Mutations in a nanobody against a Streptomyces STAS domain protein

A tyrosine set among leucines marked the largely helical site on the target, a STAS domain-containing protein from Streptomyces.

Target sequence: MTSPAFQDSGPGSLPVITPRGEFDYQTVPLLQTQIDAAVATHKGLILDASDITFTDSMFLTMLLATHQRSVLRIVNPSPRLARLLSLYGVDQVLHTYPTLHAAHAACRPASDPGL

Starting nanobody: QWQLVESGGGLVQAGGSLRLSCTASGFTVSDFLNAWYRQTAGNEREWVAFIFINGITVYAKSVKGRFTISRDNAKNTVYLQMNSLKPEDTAVYYCATHRDSFSDDNIFFYWGQGTPVTVSS

Folding the sequences together gives this model.
């Protein structure tokens, strides 16, 4: 199946990072390096959170810092991550999407306010 | 028993400054994420600032450059220095600590009772 290669490689798309597993003090710095590289070459990134199984306050720090400096779109956060965002009250600040397609679609021109 | 006690709120004119304090008992503030939130009448609590275990600080866009979160470990106290205050900053300010366990999915917030801040024009 070649569907993923056809869907996500368009010009001007935000790069997609798909972290998997647990993210804590030891592993968040490695993900931060990937994010820094994406922000250095693009206006931001899409973070596909579908396969994240654990997060902590270090992960939240990374999300908020990234949001403050770039375009950050978060796809399909786990129930645990969604609850963490809600508990901290930052779900009103961070941009989350149910699917990768929806996150890509949100890249509409700034001159069109959705009228 | 974990407790957080805020102080330092009050009435201040626009352009003025206040320093809020949050003193903890039952735990060491530097072992956890510490935060300030605020709440205006009829609205949900909103994030203002975080200070993380490693000392990194992050701020809501509306306060960045004007507010500073810090802590004094000898006093087990978290501060919010609020400068260039605006009427929009009028709220009840809450100190919070997030307890997270790396081996446990339980996430707990501990909240202070809040300290009201009024900024008059």
């Amino acid at each position: 199946m070649t569907s993923p290669a056809f869907q996500d490689s368009g010009p001007g798309s935000l790069p997609v990072i798909t972290p998997r597993g647990e993210f804590d003090y030891q592993t968040v710095p490695l993900l931060q390096t990937q994010i820094d590289a994406a922000v250095a070459t693009h206006k931001g990134l899409i973070l596909d959170a579908s396969d994240i199984t654990f997060t902590d306050s270090m992960f939240l720090t990374m999300l908020l810092a990234t949001h403050q400096r770039s375009v950050l779109r978060i796809v399909n956060p786990s129930p645990r991550l969604a609850r963490l965002l809600s508990l901290y009250g930052v779900d009103q600040v961070l941009h989350t999407y149910p699917t990768l397609h929806a996150a890509h679609a949100a890249c509409r021109p700034a001159s069109d306010p959705g009228l | 028993q974990w407790q957080l006690v805020e102080s330092g709120g009050g009435l201040v004119q626009a352009g003025g400054s206040l320093r809020l304090s949050c003193t903890a008992s039952g735990f060491t503030v530097s072992d956890f994420l510490n935060a300030w939130y605020r709440q205006t009448a009829g609205n949900e609590r909103e994030w203002v600032a975080f200070i993380f275990i490693n000392g990194i600080t992050v701020y809501a866009k509306s306060v960045k450059g004007r507010f500073t979160i810090s802590r004094d470990n000898a006093k087990n106290t978290v501060y919010l220095q609020m400068n260039s205050l605006k009427p929009e900053d009028t709220a009840v300010y809450y100190c919070a600590t997030h307890r997270d366990s790396f081996s446990d999915d339980n996430i707990f917030f501990y909240w202070g009772q809040g300290t009201p801040v009024t900024v008059s024009s």

Structures and binding effects alike were computed, not measured. Numbering ran sequentially along each chain. Each candidate was made from the parent, the best design so far, beginning with a nanobody that could not be placed reliably on the target.

Candidate 1. Phenylalanine in place of Asp104, in CDR3, appeared inconsequential for predicted binding. Trading a charge for an aromatic ring left the pose uncertain, and the parent was kept.

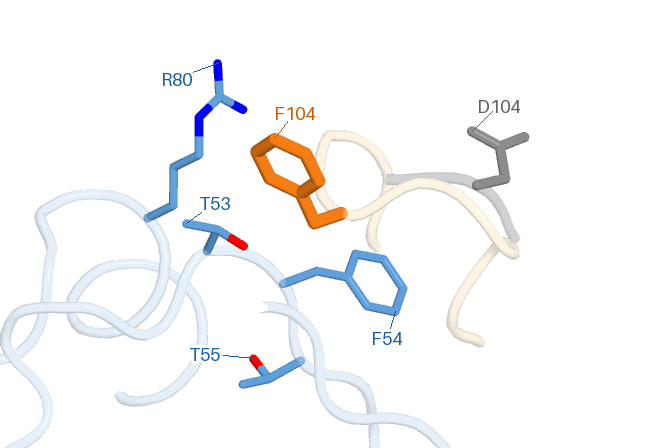
Phenylalanine (orange) in place of Asp104 (gray) near target Phe54 and Arg80 (blue), with the parent laid onto the candidate's pose. These views use one predicted model apiece and draw its polar contacts as dashes; only those that persist from model to model count as bonds in the text.

Candidate 2. With leucine in place of Ile53 in CDR2 and phenylalanine in place of His98 in CDR3, the complex was expected to be about as stable as before. There was still no dependable interface to interpret, and neither mutation was retained.

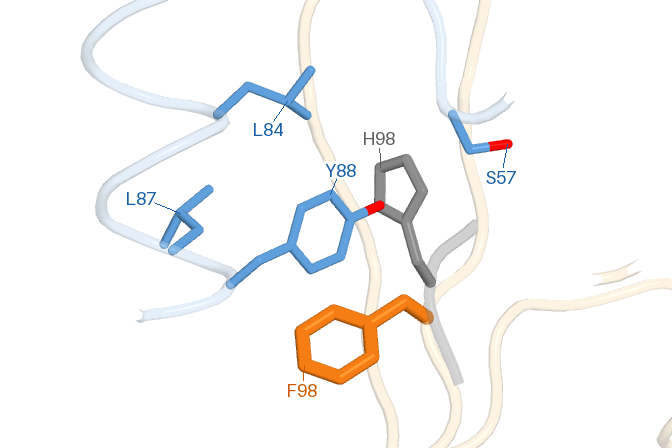
Phenylalanine in place of His98, with target Leu84, Leu87 and Tyr88.

Candidate 3. Upon introducing valine in place of Leu33 in CDR1 and leucine in place of His98, the complex was predicted to form far more readily. A defined pose emerged, with both new side chains against target Tyr88. They probably made a nonpolar seat for its ring, though their contributions were not separated. This became the parent.

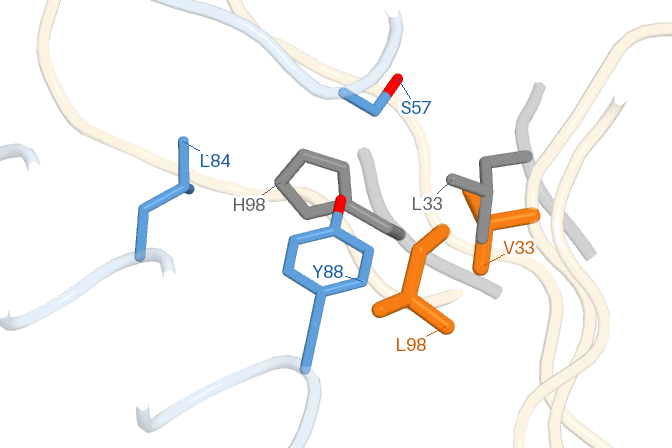
Valine in place of Leu33 and leucine in place of His98, with target Ser57, Leu84 and Tyr88.

Candidate 4. With methionine in place of Val33 and glycine in place of CDR3 Ser101, the modelled complex seemed far more loosely bound. Val33 had rested on target Tyr88, while Ser101 only grazed target Phe54; now the pose was unreliable. Methionine may have crowded the tyrosine, or glycine loosened the loop. Both were dropped.

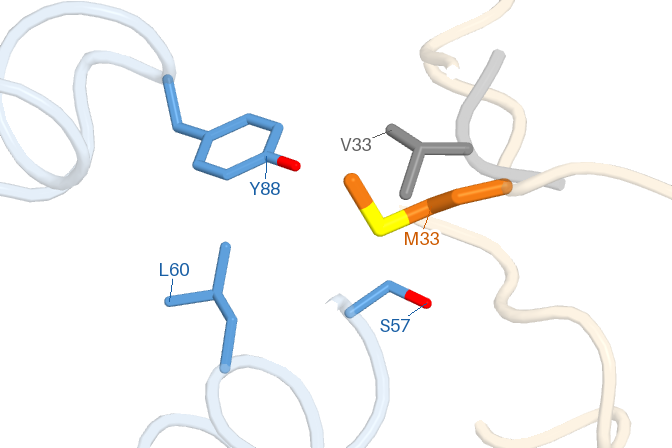
Methionine in place of Val33, with target Ser57, Leu60 and Tyr88.

Candidate 5. Tyrosine in place of Phe32 in CDR1 and methionine in place of Phe52 in CDR2 appeared strongly detrimental to predicted binding. Position 32 made no lasting contact either way. Phe52 had touched target Leu64, Tyr88 and Val90, whereas methionine met Thr61 and Leu64. The binder shifted, parting its Val33 from target Tyr88 and its Ile56 from target Leu64 and Gln68. The ring at 52 may have braced the interface. The parent stood.

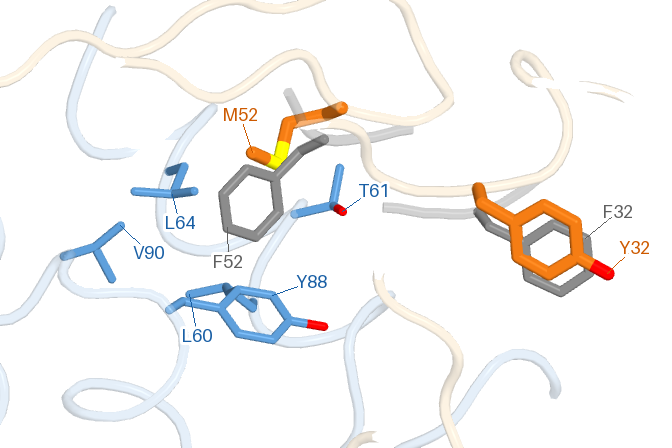
Methionine in place of Phe52 and tyrosine in place of Phe32, with target Thr61, Leu64 and Tyr88.

Candidate 6. Once the binder acquired valine in place of Asp100 and tryptophan in place of Asp104, both in CDR3, the complex was expected to be far less stable. Despite lying near the like charge of target Asp56, Asp100 had hydrogen-bonded to target Tyr88 and to the side chain and backbone of Ser57. Asp104 had merely brushed target Phe54. No reliable pose remained, plausibly because valine could not supply those bonds, although tryptophan's bulk may have contributed. Neither was kept.

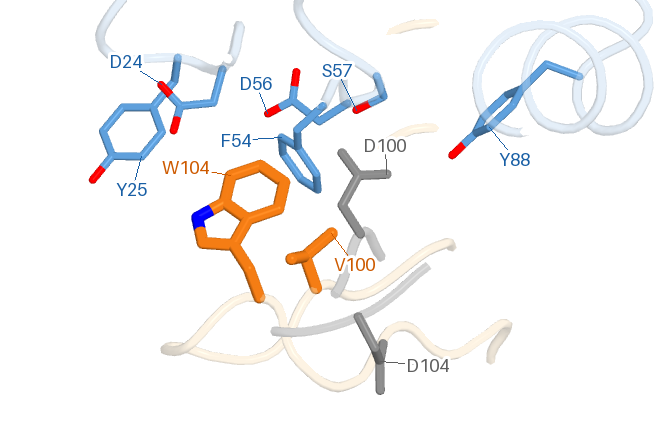
Valine in place of Asp100 and tryptophan in place of Asp104, laid onto the parent's pose, with target Phe54, Asp56, Ser57 and Tyr88.

Candidate 7. Upon introducing asparagine in place of CDR1 Asp31 and methionine in place of Phe52, the complex was predicted to form far less readily. Its pose became uncertain. Asp31 had lacked a steady partner, so suspicion again fell on losing the ring against target Leu64, Tyr88 and Val90. The pair was discarded.

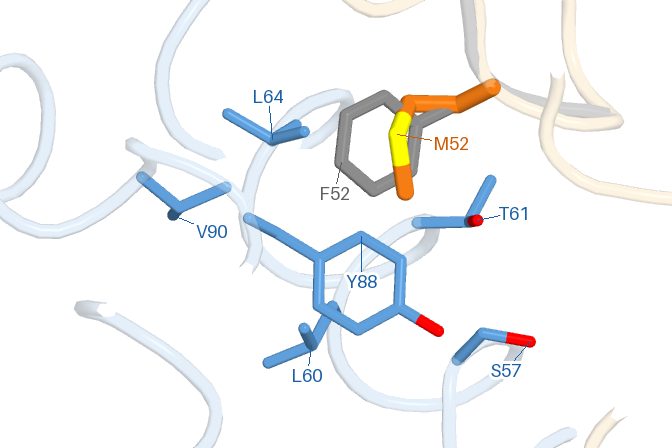
Methionine in place of Phe52, laid onto the parent's pose, with target Leu64, Tyr88 and Val90.

Candidate 8. With valine in place of Ile107 in CDR3, the modelled complex seemed more tightly bound. The shorter side chain stayed against target Leu87 and Tyr88 but no longer reached Leu84. The contacts did not explain the gain. Val107 was carried forward.

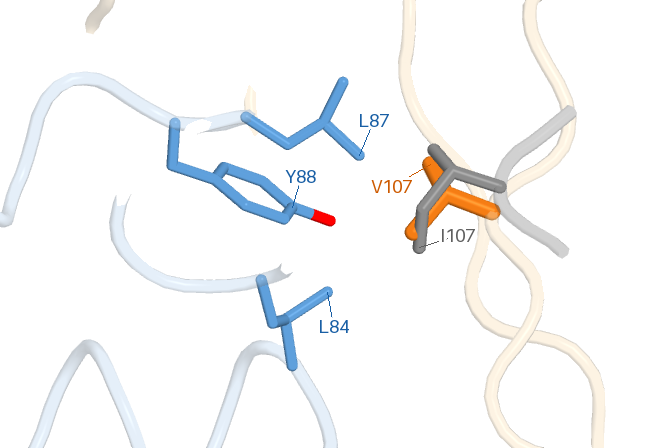
Valine in place of Ile107, with target Leu84, Leu87 and Tyr88.

Candidate 9. Histidine in place of Phe52 and serine in place of CDR3 Asp105 appeared highly detrimental to predicted binding. Histidine left the nonpolar patch and hydrogen-bonded to target Thr61. Serine touched target Phe54 and Arg80 but lacked aspartate's salt bridge to that arginine. In the shifted pose, binder Asn54 lost target Thr61 and binder Ile56 lost target Leu64. Either mutation could have been responsible, and both were dropped.

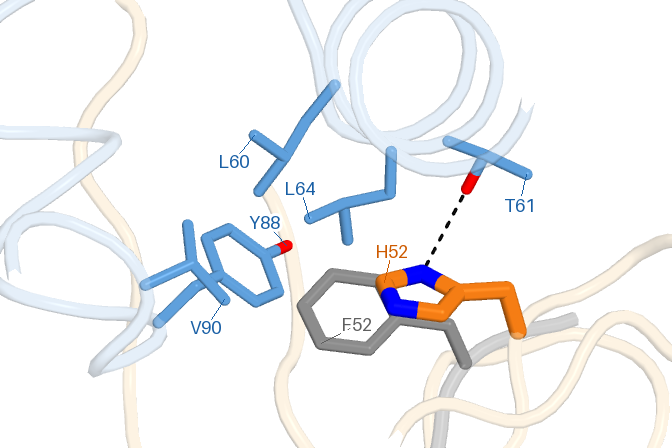
Histidine in place of Phe52, with target Thr61, Leu64 and Tyr88.

Candidate 10. Given glutamate in place of CDR2 Phe50 and tyrosine in place of Asp100, the complex was expected to be much less stable. Glutamate scarcely reached target Tyr88, where phenylalanine had packed. Tyr100 exchanged the bonds to target Ser57 for one to Arg80 and contact with Leu84. The binder moved and gained hydrogen bonds to target Gln68 and Arg83, apparently too little compensation. The parent remained.

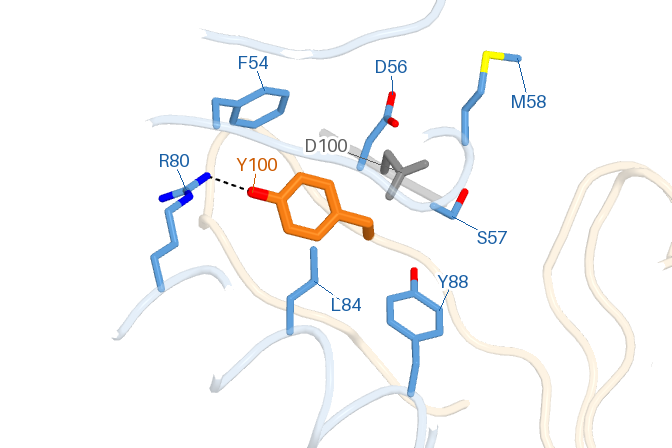
Tyrosine in place of Asp100, with target Ser57, Arg80 and Leu84.

Candidate 11. Upon introducing aspartate in place of Phe109 in CDR3, the complex was predicted to form much less readily. Phenylalanine had leaned on target Leu87, and without it the pose was unresolved. A carboxylate probably suited that greasy neighbour poorly, though the ring may also have supported the loop. Phe109 stayed.

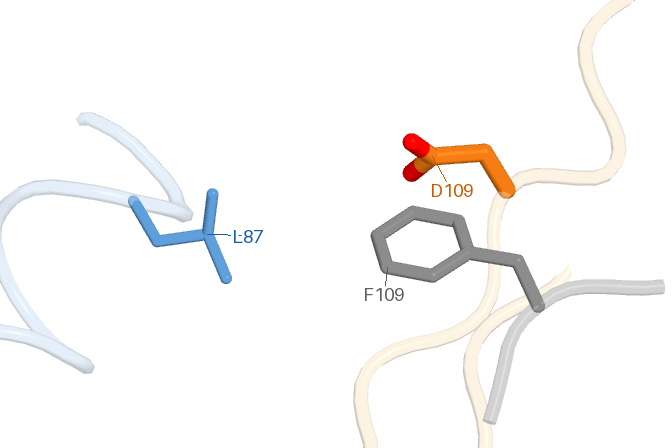
Aspartate in place of Phe109, with target Leu87.

Candidate 12. With tyrosine in place of both Phe32 and Ile53, the modelled complex seemed more tightly bound. Ile53 had only skimmed target Ser57, Met58 and Thr61; Tyr53 lay against them and hydrogen-bonded to Ser57. Position 32 still had no steady contact, making Tyr53 the likelier cause, although it was not isolated here. Both mutations entered the parent.

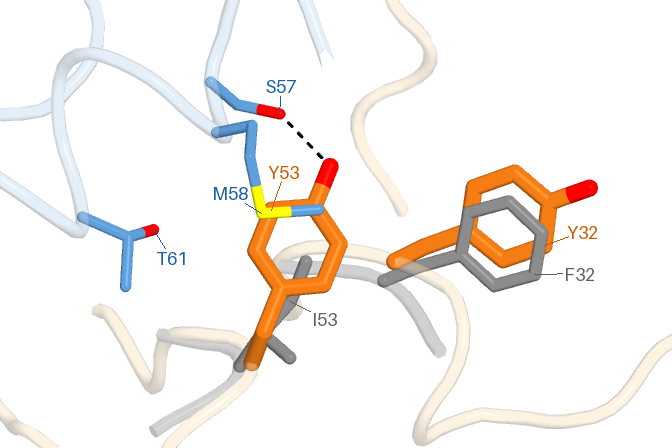
Tyrosine in place of Ile53 and of Phe32, with target Ser57, Met58 and Thr61.

Candidate 13. Valine in place of Phe50 and tyrosine in place of Asp100 appeared severely detrimental to predicted binding. The binder could no longer be placed with confidence. The pair removed both a ring from target Tyr88 and the carboxylate bonded to target Ser57 and Tyr88, so the cost could not be apportioned. Neither was adopted.

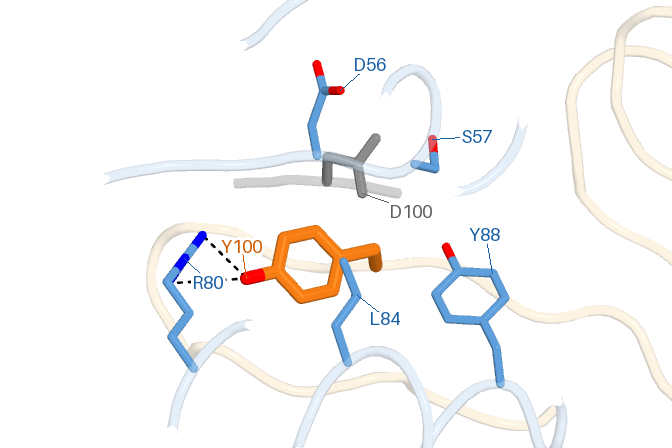
Tyrosine in place of Asp100, with target Asp56, Ser57 and Tyr88.

Candidate 14. Once the binder acquired asparagine in place of Phe50, the complex was expected to be less stable. Packing against target Tyr88 gave way to a hydrogen bond with its backbone, and binder Val58 lost target Gly89. A small amide apparently could not replace the broad aromatic surface. Phe50 was retained.

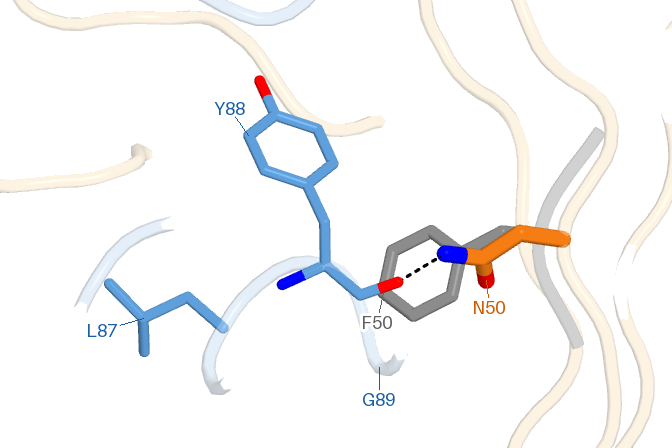
Asparagine in place of Phe50, with target Leu87, Tyr88 and Gly89.

Candidate 15. Upon introducing alanine in place of Tyr53, the complex was predicted to form less readily. The hydrogen bond and packing along target Ser57, Met58 and Thr61 disappeared, presumably beyond a methyl group's reach. This single mutation supported a role for Tyr53 itself, which stayed.

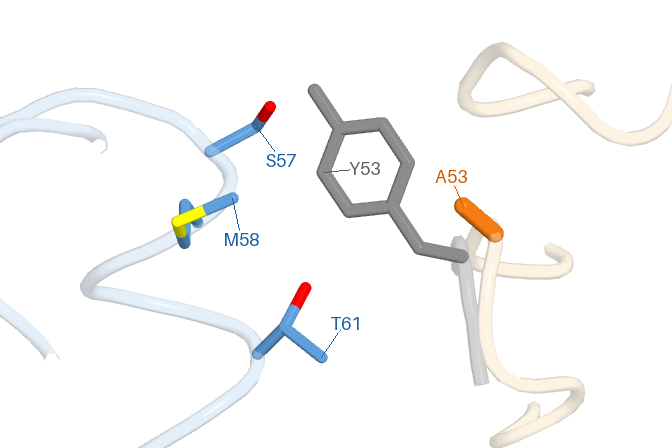
Alanine in place of Tyr53, with target Ser57, Met58 and Thr61.

Candidate 16. With glutamine in place of Ile56 in CDR2, the modelled complex seemed more loosely bound. Isoleucine had rested against target Leu64, Ala65 and Gln68. Glutamine still touched the first two and hydrogen-bonded to their backbones and to Gln68. Those bonds may not have repaid the cost of stripping water from an amide. The parent was kept.

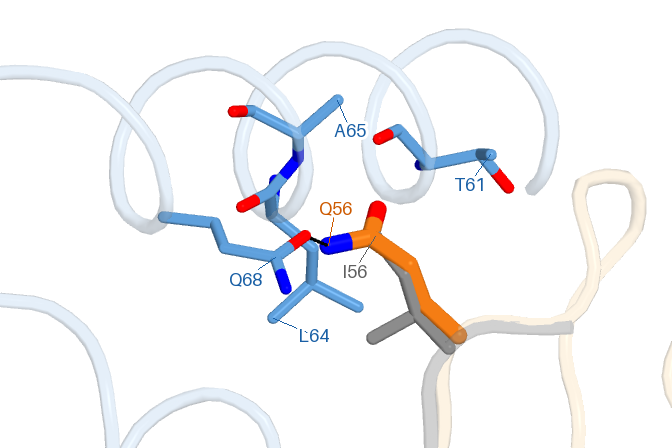
Glutamine in place of Ile56, with target Leu64, Ala65 and Gln68.

Candidate 17. Isoleucine in place of Tyr53 and aspartate in place of neighbouring Asn54 appeared strongly detrimental to predicted binding. Isoleucine made only glancing contact and lost the hydrogen bond to target Ser57, while binder Val58 left target Gly89 and Val93. Aspartate touched target Thr61 as asparagine had, though its charge may have added a penalty. Both were rejected.

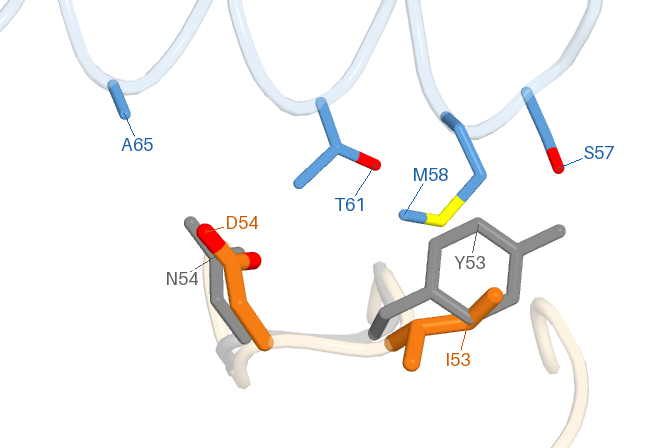
Isoleucine in place of Tyr53 and aspartate in place of Asn54, with target Ser57, Met58 and Thr61.

The best design was candidate 12, carrying Tyr32, Val33, Tyr53, Leu98 and Val107. It was predicted to bind far better than the start, with moderate confidence in its interface.

Final sequence: QWQLVESGGGLVQAGGSLRLSCTASGFTVSDYVNAWYRQTAGNEREWVAFIFYNGITVYAKSVKGRFTISRDNAKNTVYLQMNSLKPEDTAVYYCATLRDSFSDDNVFFYWGQGTPVTVSS

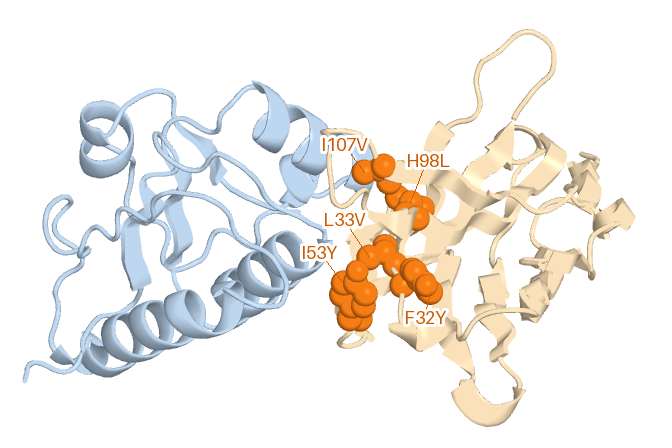
The final complex, with the target pale blue, the binder pale orange and side chains differing from the start as orange spheres.

The predictions favored a nonpolar collar around target Tyr88: aliphatic side chains at binder positions 33, 98 and 107, and phenylalanines at 50 and 52, with Phe109 preserved. Along the target helix from Ser57 to Gln68, they favored tyrosine at binder position 53 and hydrophobic isoleucine at 56. Binder Asp100 supplied hydrogen bonds to target Ser57 and Tyr88, and binder Asp105 a salt bridge to target Arg80, though neither was mutated alone. The changes to avoid were shrinking the interface rings and replacing nonpolar contacts with polar or charged ones, which lowered predicted binding even where new hydrogen bonds formed.